Researcher: The target is a DUF1700 domain-containing protein from Psychrobacillus.

Target sequence: MTANVYIETLEKQLYILNAKERQAVVRDFQKYFCDLLREGKSEQAIIESLGAPSYIARELLKAYSEEEMIVTEVAYESAYI

Starting minibinder: SEEEKAEIKRLLLRELKRNIIRIKIKAFFEVAAAAADDDDDDDDDEDAEERRARAANKIFRKSLRKKLELINSV

Modeller: All structures and binding effects here are computed predictions, not measurements.

Researcher: Take I25->A/A32->G. Binder I25 rests against target V25, D28, F29, Y32 and L60, and A32 against S49 and L50. Is any binding penalty predicted?

Modeller: Essentially none, and no bonus, so the starting design remains the parent. Both smaller residues only graze the target, but the binder shifts, bringing its I20 against target A63 and Y64, which may compensate.

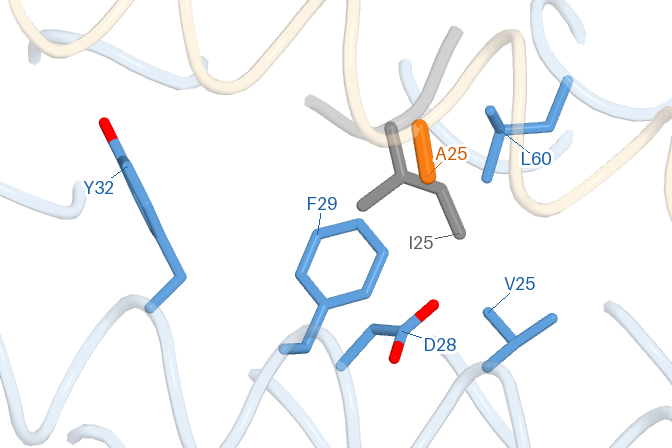
I25->A beside target V25, F29, Y32 and L60, with the old side chain gray, the new one orange and target residues blue. Dashes in these pictures mark polar contacts in a single prediction; only those that persist from model to model count as bonds in the text.

Researcher: Binder E49 hydrogen-bonds to the target's A52 backbone and lies against Y55, while N57 skims E59. Is predicted binding gained or reduced with E49->W/N57->G?

Modeller: Reduced. The tryptophan keeps target Y55 but bonds to the L50 backbone instead, and the glycine loses touch. Glycine also tends to loosen helices, so either mutation could be responsible.

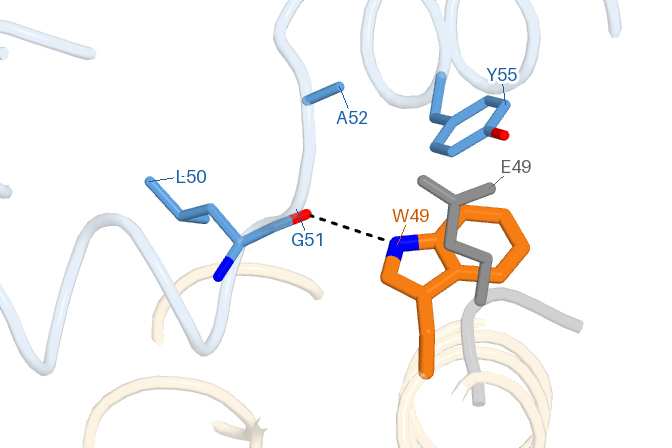
E49->W with target L50, G51, A52 and Y55.

Researcher: Binder A33 brushes target L36 and K41, and F60 contacts I70. How does modelled binding shift, if at all, with A33->V/F60->M?

Modeller: It hardly shifts, and the parent stays. Valine reaches target L36 and methionine keeps I70, but binder A36 loses target K41. These look like even hydrophobic trades.

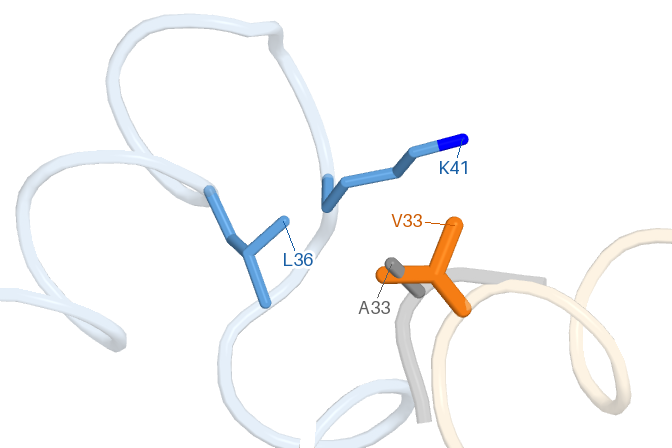
A33->V near target L36 and K41.

Researcher: Binder K24 lies along target E59 and L60, salt-bridging E59 and hydrogen-bonding to its backbone; I25 sits in the patch around target F29. Should K24->N/I25->L weaken or strengthen the association?

Modeller: It is predicted to weaken it greatly, with no reliable placement of the binder. Asparagine lacks lysine's reach and charge, a plausible cause, though the leucine may contribute.

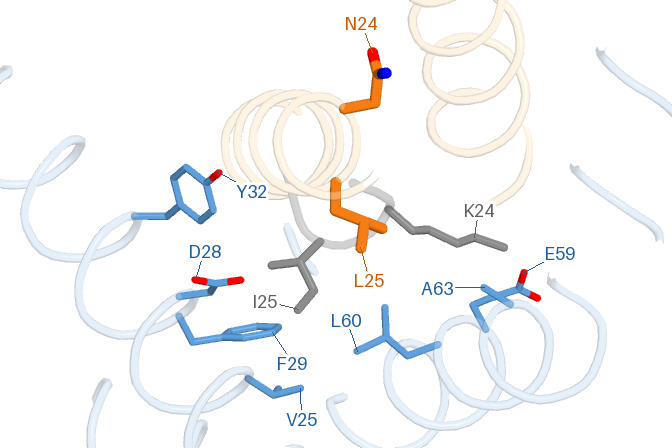
K24->N/I25->L laid onto the parent's pose, near target F29, Y32, E59 and L60.

Researcher: Binder F29 contacts the target's F29, Y32, F33, L36 and L50, and A36 meets K41. Any predicted penalty from F29->M/A36->I?

Modeller: None; it's a bonus, and this becomes the parent. The pose shifts, with methionine against target D28, F29 and Y32 and a backbone hydrogen bond linking it to Y32. Isoleucine adds target I46 to K41. A flexible chain may let the helix settle while the larger loop residue covers more hydrophobic surface, but their shares can't be separated.

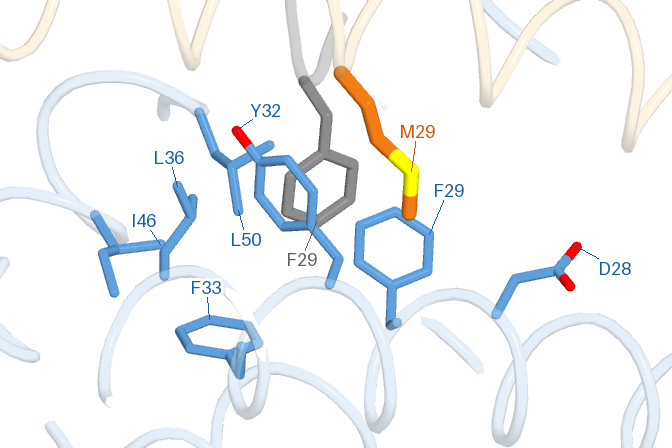
F29->M among target D28, F29, Y32, F33, L36 and L50.

Researcher: Binder K17 now grazes target Y64 and E67, and A33 sits against Y32 with a backbone hydrogen bond. Is binding expected to be gained or reduced with K17->Y/A33->E?

Modeller: Sharply reduced, and the prediction settles on no trustworthy arrangement. Removing a positive charge and adding a negative one probably suits this acidic target poorly.

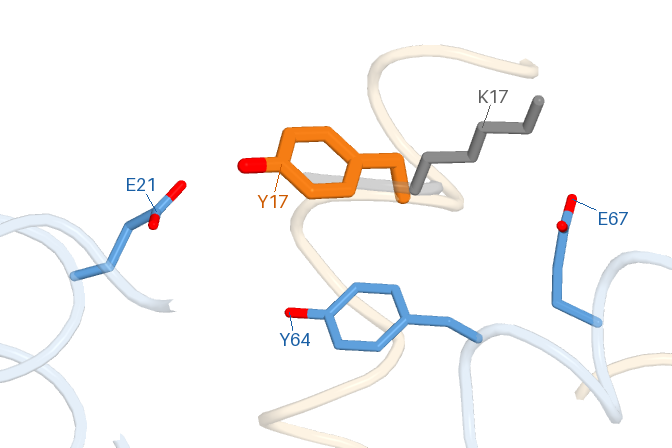
K17->Y laid onto the parent's pose, near target E21, Y64 and E67.

Researcher: In this parent, binder K24 bonds to the target's E59 backbone, contacts L60 and A63, and pairs with E66; A33 leans on Y32. How does predicted binding shift with K24->R/A33->G?

Modeller: Steeply downward. Arginine pairs with target E59 but gives up E66 and the backbone bond, while glycine loses the side-chain contact with Y32. Positive charge alone may be insufficient at position 24, or glycine may unsettle the helix.

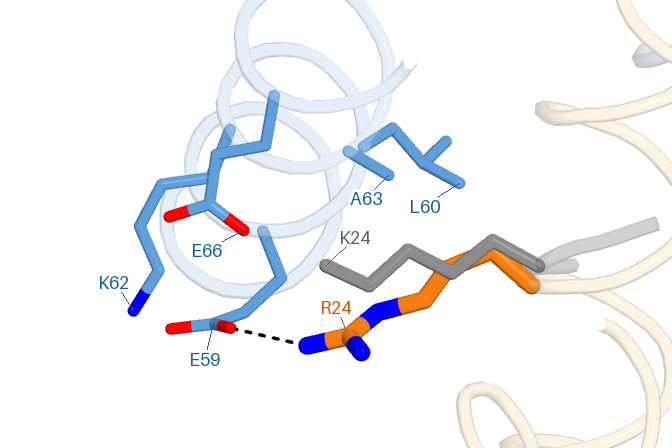
K24->R with target E59, L60, A63 and E66.

Researcher: Binder R61 touches target I70, and N72 touches V74 and hydrogen-bonds to S78. Does R61->E/N72->D weaken or strengthen the modelled association?

Modeller: It weakens it. Neither new residue holds a lasting contact. Both are acids facing a helix that carries target E66, E73 and E77, so repulsion is likely.

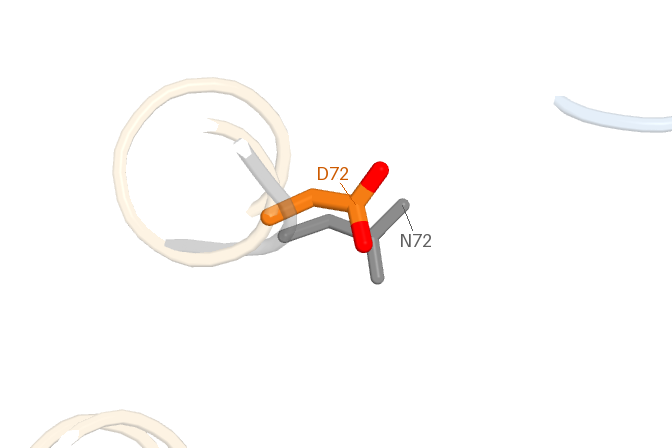
N72->D with the old binder laid onto the new pose and no target residue close enough to draw.

Researcher: Binder E49 engages target A52 and Y55, while R52 lies against S49 and bonds to the E48 and S49 backbone. Any computed penalty from E49->N/R52->K?

Modeller: Yes, a penalty. Asparagine stays by target Y55 but loses the A52 bond; lysine keeps the backbone bonds but no longer nestles against S49. The smaller side chains may fit this loop region less closely.

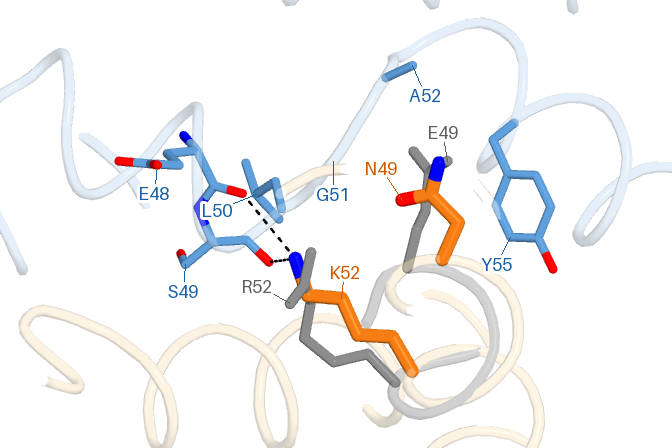
E49->N/R52->K beside target E48, S49, A52 and Y55.

Researcher: Binder K24 spans target E59 to E66, and R61 meets I70. Is predicted binding gained or reduced with K24->I/R61->F?

Modeller: Greatly reduced, with no dependable pose. Both mutations remove positive charge beside the target's glutamates, and isoleucine cannot supply lysine's polar bonds, which may explain it.

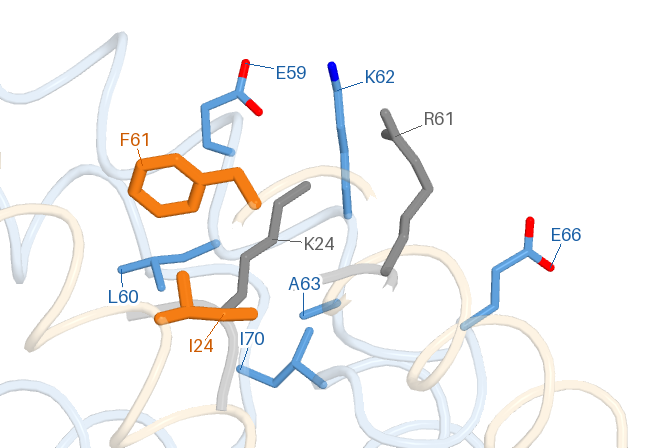
K24->I/R61->F near target E59, L60, E66 and I70.

Researcher: Binder I21 nestles among target L17, L60, L61 and Y64, while E50 skims Y55. How is binding expected to shift with I21->P/E50->Q?

Modeller: Far downward. Proline only brushes target L17 and L60, and glutamine makes no stable contact. Proline probably both underfills this hydrophobic site and distorts the binder's first helix.

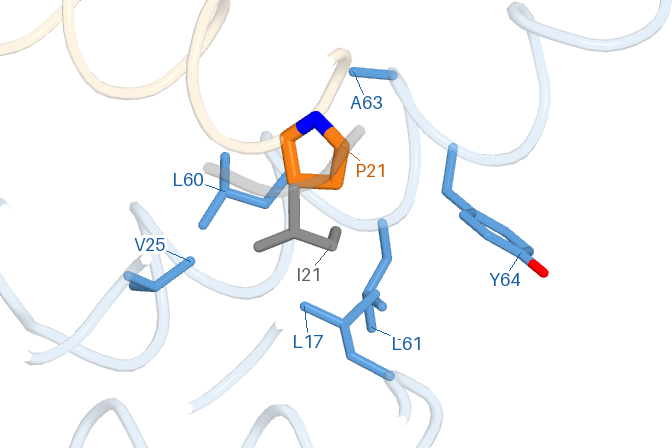
I21->P among target L17, L60, L61 and Y64.

Researcher: Binder I25 contacts target V25, F29 and L60, and D44 sits near the like-charged E48. Does I25->L/D44->E weaken or strengthen the predicted association?

Modeller: It weakens it. Leucine keeps those partners and adds target D28, and the glutamate stays clear of the target. Farther off, binder R65 loses its salt bridge to target E77. The local contacts don't explain the decline.

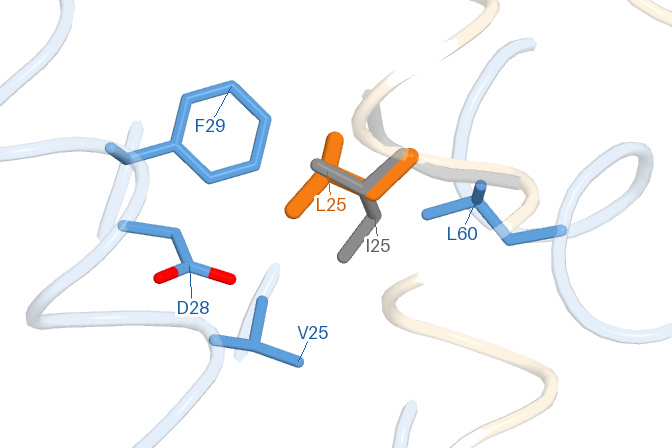
I25->L with target V25, D28, F29 and L60.

Researcher: Binder D45 has no regular target partner, and L68 lies against target I70 and V71. Any predicted penalty from D45->G/L68->I?

Modeller: None; it's a bonus, and this is the new parent. Isoleucine adds target V74, and binder I36 gains target L36. The branched chain may suit that hydrophobic ridge better. Glycine touches nothing, though removing an acid could also help.

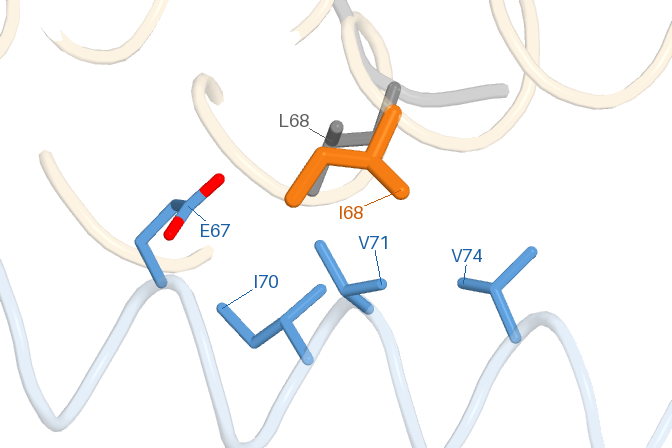
L68->I beside target E67, I70, V71 and V74.

Researcher: Binder I25 still meets target V25, F29 and L60, and D41 is away from the interface. Is modelled binding gained or reduced with I25->A/D41->V?

Modeller: Neither; it's about the same, so the parent stays. Alanine keeps target F29 and L60, and valine makes no contact. Binder I21 picks up target V25 and L61, perhaps covering for the lost bulk.

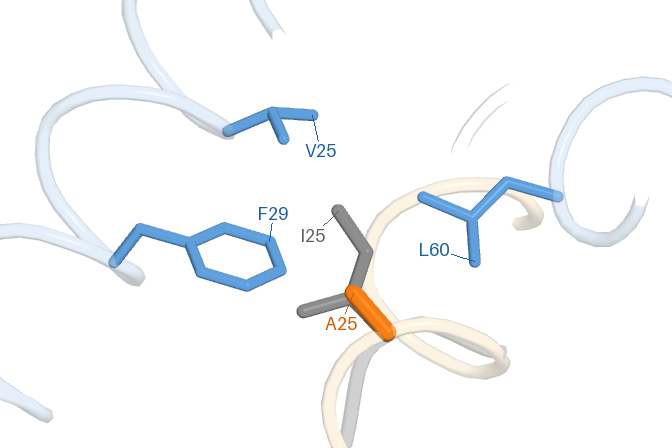
I25->A with target V25, F29 and L60.

Researcher: Binder N19 has no steady partner, while I21 contacts target L17, L60 and Y64. How does predicted binding shift with N19->Q/I21->V?

Modeller: Strongly downward. Glutamine stays free and valine keeps the same partners, but binder I20 loses target Y64 and K24 loses E66. A shorter side chain might seat the helix differently, though the contacts hardly account for so large a drop.

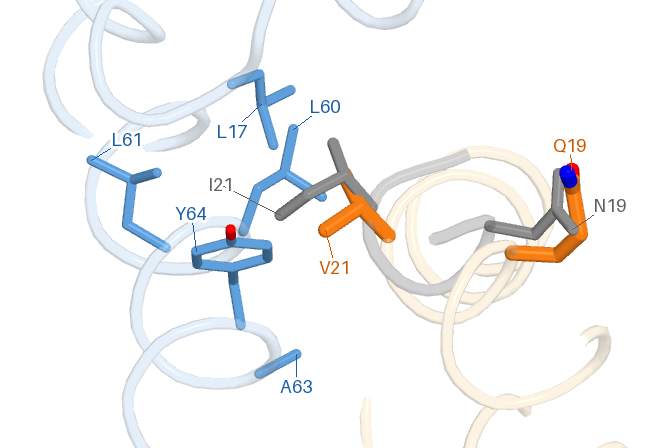
N19->Q/I21->V near target L17, L60, L61 and Y64.

Researcher: Binder E49 touches target G51 and Y55 and bonds to the A52 backbone; F60 lies over A63 and E66. Should E49->A/F60->Y weaken or strengthen the association?

Modeller: It is predicted to weaken it greatly. Alanine retains only target Y55. Tyrosine hydrogen-bonds to target E66, while binder K24 loses that partner. Competition for E66 could matter, as could the missing A52 bond, which every replacement at position 49 forfeits.

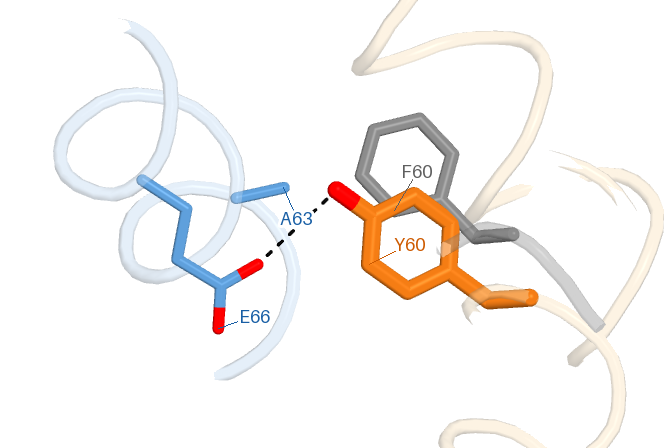
F60->Y with target A63 and E66.

Researcher: Binder I21 sits against target L17, L60 and Y64. R65 lies along target I70 and V74 and salt-bridges E73 and E77. Any predicted penalty from I21->N/R65->Y?

Modeller: Yes, a large one. Asparagine loses target Y64, and tyrosine merely grazes I70. A polar group in a hydrophobic site and the lost charge pairs probably both hurt.

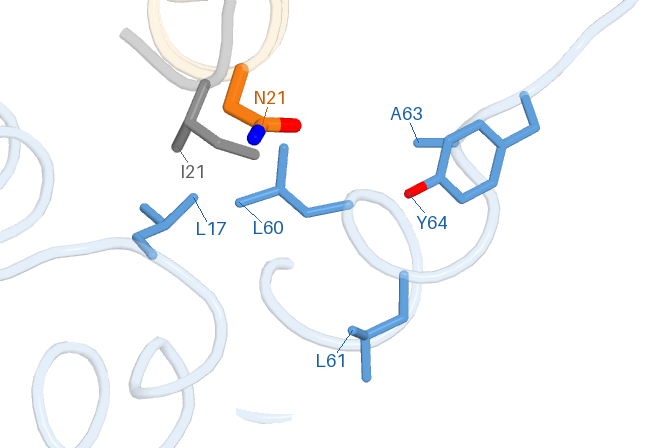
I21->N among target L17, L60, L61 and Y64.

Researcher: Which design is best overall?

Modeller: The one carrying F29->M/A36->I/D45->G/L68->I, predicted to bind far better than the start.

Final sequence: SEEEKAEIKRLLLRELKRNIIRIKIKAFMEVAAAAIDDDDDDDDGEDAEERRARAANKIFRKSLRKKIELINSV

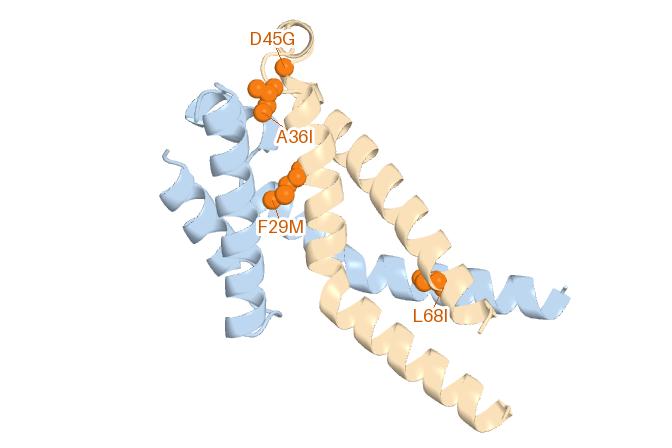
The final complex, with the target pale blue, the binder pale orange and side chains that differ from the start as orange spheres.

Researcher: What does this target want from a binder?

Modeller: The predictions favor hydrophobic contacts edged with positive charge, although mutations come in pairs, so each position's role is inferred. On the binder's first helix, they favor isoleucine at 21 against target L17, L60 and Y64, and lysine at 24 between E59 and E66. Every variant replacing either fares far worse, even with valine or arginine. Position 25 tolerates alanine, whereas both leucine variants fare worse.

Binder M29 with I36 suits the target surface around F29, Y32, L36 and I46, and a small hydrophobic residue fits at 33. On the binder's third helix, the predictions favor E49 for its bond to the target's A52 backbone, arginines at 52, 61 and 65 for backbone bonds and salt bridges, a nonpolar residue at 60, and isoleucine at 68 against target I70, V71 and V74.

They argue against new acids facing the target's glutamates, trading interface lysines or arginines for uncharged residues, and proline or polar side chains at 21.